Fitting an antibody to an ArsR-type protein

An arginine sits on a loop of this target, with a glutamate just before it and an alanine and a phenylalanine just after. It offers a binder both a positive charge to pair with and a long carbon stem to lean on. The target is an HTH arsR-type domain-containing protein from Rhodospirillales, and the binder was an antibody Fv.

Target sequence: MLETFEIVARAVADPTRVRLLKLLERGELCVCQITTVLDLAPATVSKHLGTLKGAGLVQQRRDGKWVYYRLAERAFNPYARAFLDLVAGALDDDPTLRDDARVLAEVTATPLAEVCARGRAALNREACVPLACSRTGLHSSTEGERP

Starting design: VH: QVQLQQSGAELVKPGASVKLSCKASGYTSRSRYFYWVKQRPGQGLEWIGEININNDNTNFNEKFKSKATLTVDKSSSTAYMQLSSLTSEDSAVYYCTRVDEYMYWGQGTLVTVSA VL: DIQMTQSPASLSVSVGETVTITCRASENIGFLLAWYQQKQGKSPQLLVYAASNLADGVPSRFSGSGSGTQYSLKINSLQSEDFGSYYCQHDPDIDMTFGGGTKLEIK

HC and LC mark the antibody's heavy and light chains, and residues without either label belong to the target. Numbering runs sequentially along each chain, without an antibody scheme. At each step, a script edited the best design so far, called the parent. All structures and outcomes here were computed from predicted interfaces, and none was measured.

Step 1 combined HC E101S with LC I94K, and the modelled interface deteriorated. LC Ile94, in CDR-L3, had rested against Gln59, Arg61 and Arg70 and shared a backbone hydrogen bond with Gln60. Of those contacts, lysine kept only Arg61, perhaps because a positive charge sits poorly among arginines. HC position 101 only grazed the target either way. The starting design remained the parent.

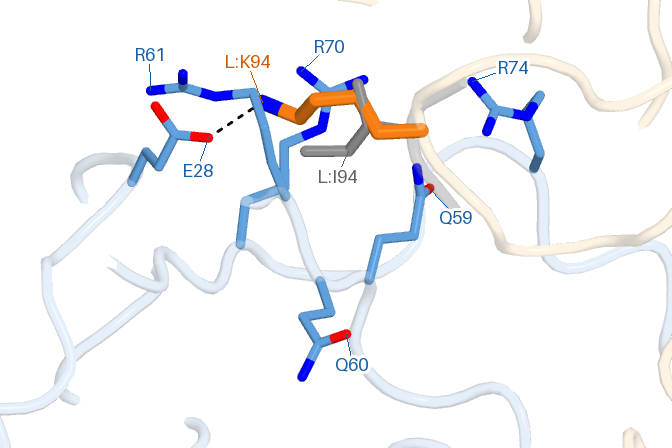
LC I94K, with the old side chain in gray, the new one in orange and target residues including Gln59, Arg61 and Arg70 in blue. Here and below, any dashes link polar atoms that lie close in one sampled model; only those that persist from model to model count as bonds in the text.

With HC E50W, HC V99N and LC M96E in step 2, the modelled interface deteriorated sharply. In the parent, HC Glu50 of CDR-H2 formed a salt bridge with Arg70, HC Val99 lay against Glu73 and Arg74, and LC Met96 also touched Arg74. The variant could not be placed reliably, so the loss of a charge pair and two nonpolar surfaces is only a likely explanation.

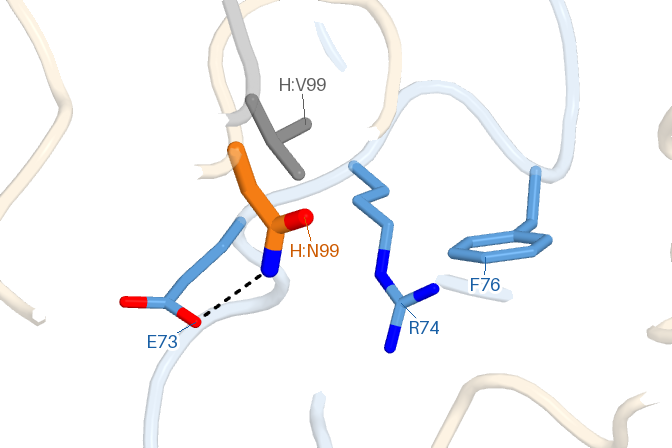
HC V99N beside the target's Glu73, Arg74 and Phe76.

Step 3 tried HC Y33L and HC Y102V, and the modelled interface deteriorated. HC Tyr33, in CDR-H1, had leaned on Arg70, whereas leucine met Glu73, and the hydrogen bonds from HC Arg32 and HC Tyr35 to that glutamate disappeared. HC Val102 lost the tyrosine's faint contact with Phe76. A flat ring may suit Arg70 better than a branched side chain does.

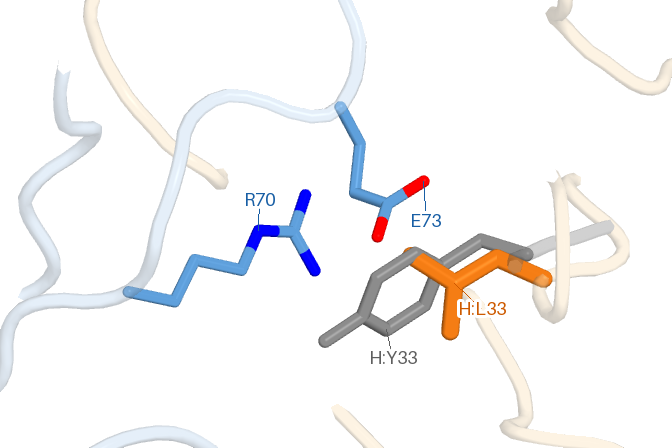
HC Y33L with the target's Arg70 and Glu73.

After HC Y35K and LC F31R in step 4, the modelled interface deteriorated. HC Lys35 replaced a hydrogen bond to Glu73 with a salt bridge, but also brought positive charge near Arg70. In CDR-L1, LC Arg31 gave up the phenylalanine's packing against Thr4 and Ile7, and the antibody shifted position. The new charge pair apparently could not cover these costs.

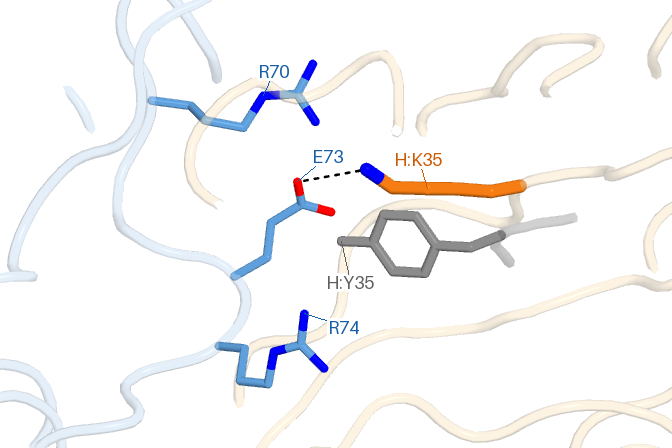
HC Y35K near the target's Arg70, Glu73 and Arg74.

Step 5 paired HC E50N with LC L32I, and the modelled interface deteriorated greatly. No dependable arrangement emerged, leaving the new contacts unknown. Neutral asparagine cannot reproduce the salt bridge to Arg70, and isoleucine, which branches close to the backbone, may fit against Gly54 less easily than leucine did.

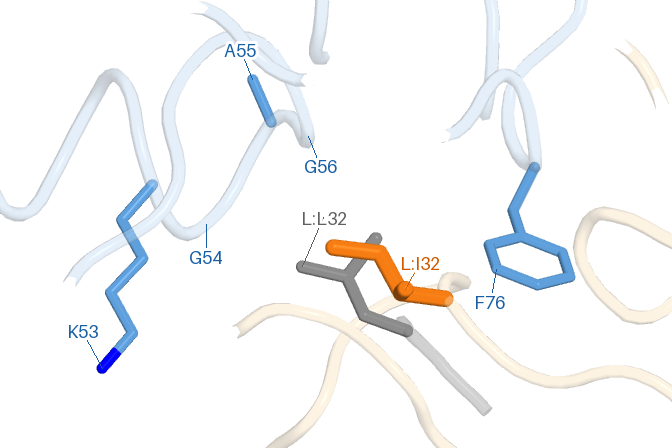
LC L32I with target residues Lys53 through Gly56 and Phe76.

LC N53I and LC P92E, in step 6, left the modelled interface essentially unchanged. Both positions had only brushed the target, and now LC Ile53 touched Met1 while LC Glu92 lay against Lys53, without a salt bridge. The added contacts brought no clear benefit, and the parent was retained.

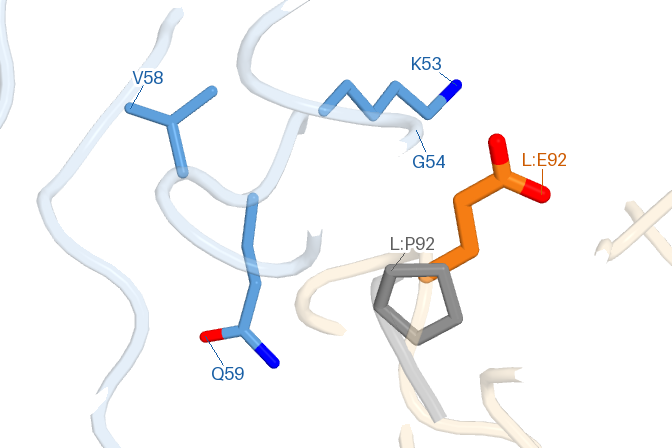
LC P92E among the target's Lys53, Gly54, Val58 and Gln59.

Step 7 introduced HC N57K and LC M96A, and the modelled interface improved. The local contacts do not explain why: HC Lys57 put a like charge near Arg61, where asparagine had made no lasting contact, and LC Ala96 lost the methionine's packing against Arg74. Changes elsewhere may have helped, as HC Lys65 gained a salt bridge with Asp63 and LC Asp95 a hydrogen bond to the Arg62 backbone. This design became the parent.

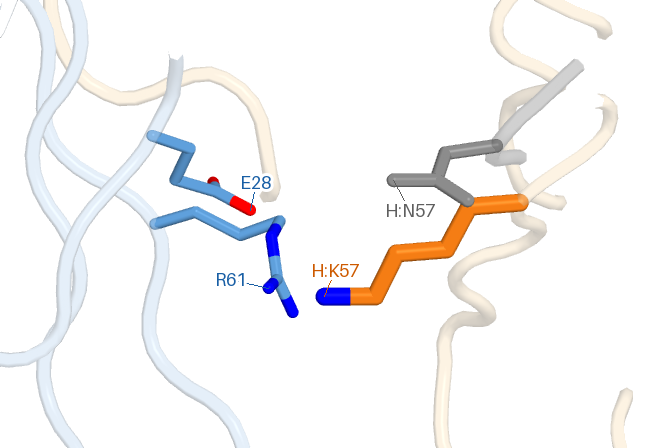
HC N57K alongside the target's Glu28 and Arg61.

Step 8 brought HC R32K, HC Y102K and LC L32F, and the modelled interface deteriorated severely. HC Lys32 kept the backbone hydrogen bond to Glu73, and HC position 102 stayed clear of the target. LC Phe32 added Ala55 and Gly56 to the leucine's contacts, but HC Glu101 lost backbone bonds to Glu73 and Ala75, and HC Glu50 lost a salt bridge to Arg61. The larger ring may have nudged the heavy chain out of register.

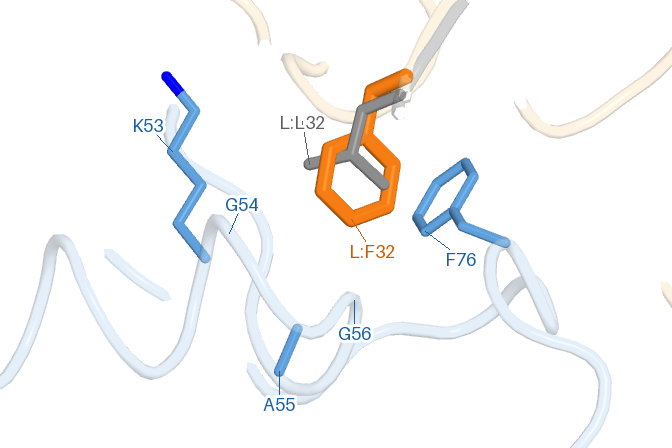
LC L32F with the target's Gly54, Ala55, Gly56 and Phe76.

Under LC F31H, LC Y49W and LC D93Y in step 9, the modelled interface deteriorated. The framework residue LC Trp49 reached Thr4, Phe76, Asn77 and Pro78, where tyrosine had only skimmed the surface. However, LC His31 let go of Ile7, Gly54 and Ala55, and LC Tyr93 exchanged the Lys53 salt bridge for contacts with Gln60 and Arg74. The losses seem to have outweighed the extra aromatic packing.

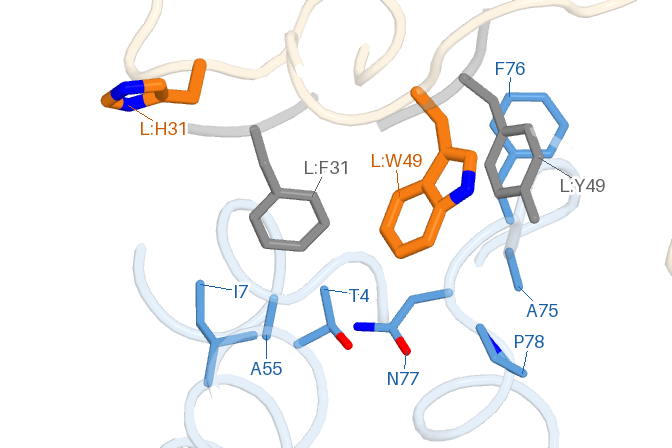
LC Y49W and LC F31H with target residues including Thr4, Ile7, Phe76 and Pro78.

Step 10 made HC S31D, HC E50D and LC P92L, and the modelled interface deteriorated steeply, with no trustworthy placement. HC Ser31 had been peripheral, but HC Glu50 had bridged Arg61 and Arg70, which the shorter aspartate might struggle to reach. LC Pro92 had touched Lys53 and Phe76, and its rigidity may have supported its backbone bond with Gln60.

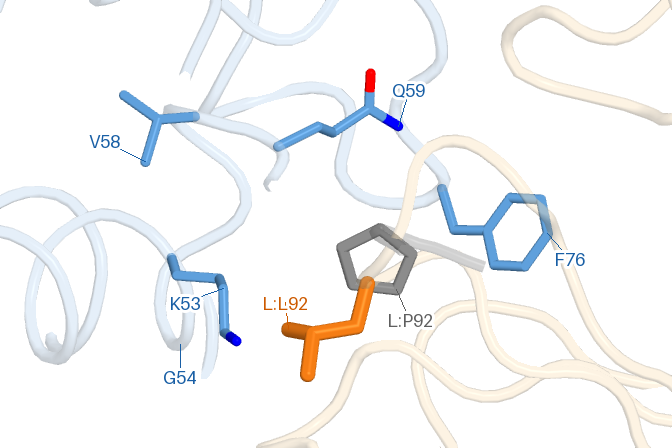
LC P92L near the target's Lys53, Gln59 and Phe76.

HC E50M, HC N59H and LC L32I followed in step 11, and the modelled interface deteriorated by a wide margin. The complex was too uncertain to read. Methionine removed the charge that had paired with both arginines, while the other edits put at risk HC Asn59's hydrogen bond to Arg61 and LC Leu32's fit against Gly54 and Phe76.

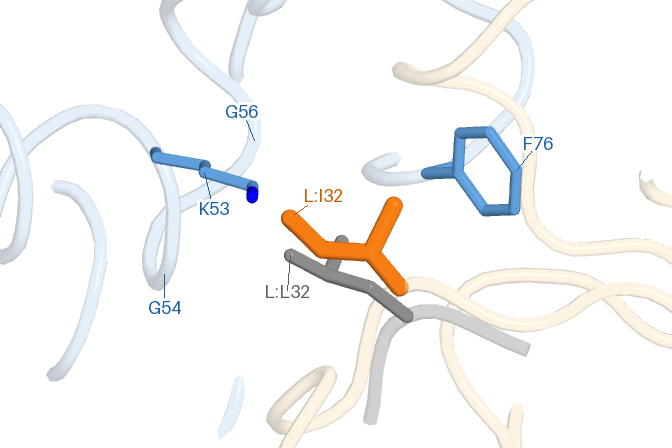
LC L32I beside the target's Lys53, Gly54, Gly56 and Phe76.

Step 12 joined HC Y102K to LC D95P, and the modelled interface improved. LC Pro95 gave up the aspartate's contacts with Arg61 and Arg62, while HC position 102, previously out of contact, just brushed Phe76. Elsewhere, HC Arg30 gained a salt bridge with Asp85 and HC Tyr33 a hydrogen bond to Arg70. Proline may have helped indirectly by stiffening CDR-L3, though it was not tested alone. Both edits were carried forward.

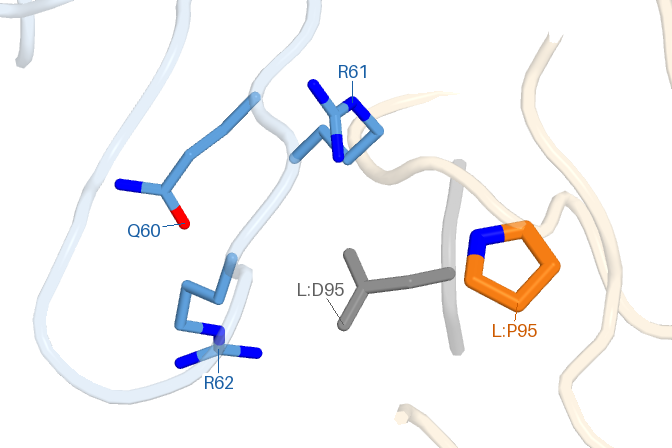
LC D95P next to the target's Gln60, Arg61 and Arg62.

With LC A34T, LC Q89Y and LC H90W in step 13, the modelled interface improved. LC Gln89 had hydrogen-bonded to Arg74, whereas tyrosine settled against Ala75. LC Thr34 remained marginal, and LC Trp90 lost the histidine's slight touch on Arg74. Meanwhile, LC Leu32 and LC Pro92 closed in on that arginine, the leucine adding a backbone hydrogen bond. The larger residues may together have reshaped its pocket, and all three passed into the parent.

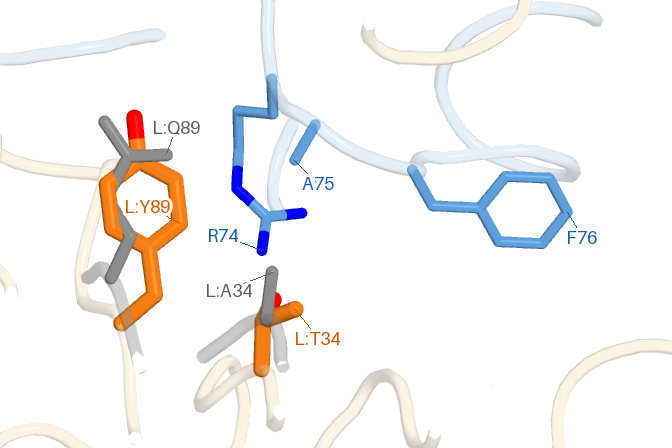
LC Q89Y and LC A34T with the target's Arg74, Ala75 and Phe76.

Step 14 tested HC E101S and HC K102Y, and the modelled interface held about level. HC Ser101 gained a backbone bond with Ala75 that glutamate had lacked, while HC position 102 stayed at the fringe. LC Leu32 lost its hold on Arg74 as LC Thr34 gained a hydrogen bond to it, so the changes may have cancelled out. The parent stayed as it was.

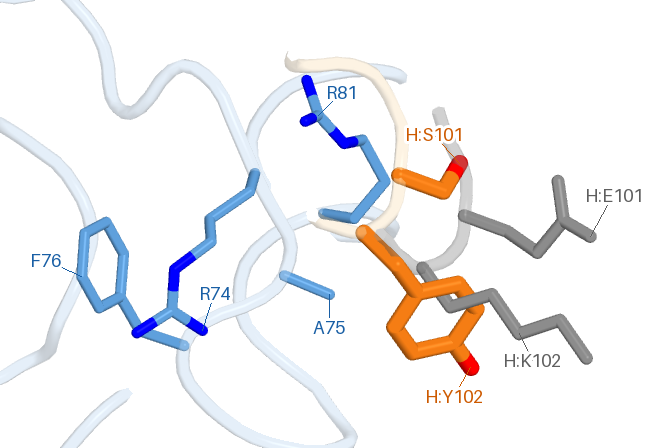
HC E101S and HC K102Y with the target's Arg74, Ala75, Phe76 and Arg81.

The best design came from step 13, with a confidently predicted interface that was greatly improved over the start. It carried HC N57K and Y102K, plus LC A34T, Q89Y, H90W, D95P and M96A.

Final design: VH: QVQLQQSGAELVKPGASVKLSCKASGYTSRSRYFYWVKQRPGQGLEWIGEININNDKTNFNEKFKSKATLTVDKSSSTAYMQLSSLTSEDSAVYYCTRVDEKMYWGQGTLVTVSA VL: DIQMTQSPASLSVSVGETVTITCRASENIGFLLTWYQQKQGKSPQLLVYAASNLADGVPSRFSGSGSGTQYSLKINSLQSEDFGSYYCYWDPDIPATFGGGTKLEIK

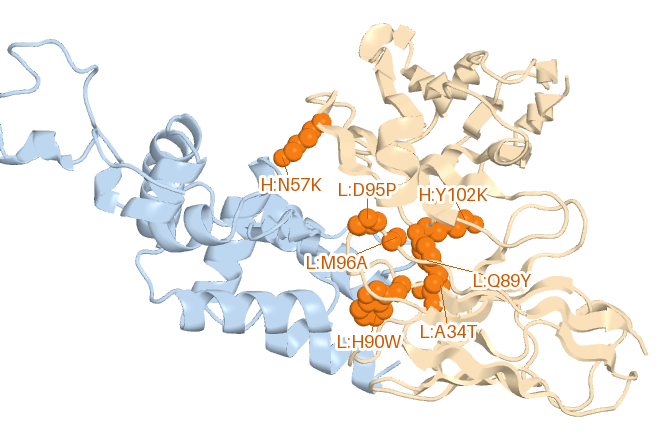
The whole final complex, with the target in pale blue, the binder in pale orange and side chains that differ from the start as orange spheres.

For this target, the predictions favor enclosing Arg74 with the nonpolar HC Val99, LC Leu32 and LC Pro92, while LC Asp91 answers its charge. They favor further charge pairs from HC Glu50 to Arg70, LC Asp93 to Lys53, HC Asp100 to Arg81 and HC Arg30 to Asp85. Tyrosines at HC 33 and 35 suit Arg70 and Glu73, and hydrophobic surfaces suit LC 31 against Ile7, LC 49 against Phe76 and LC 94 along the strand from Gln59 to Arg61.

The predictions disfavored every design that replaced HC Glu50 or LC Leu32, or put a positive charge at HC 35, LC 31 or LC 94, although those edits always came with others. They favor keeping the main contacts intact and varying the supporting positions around them, especially in CDR-L3.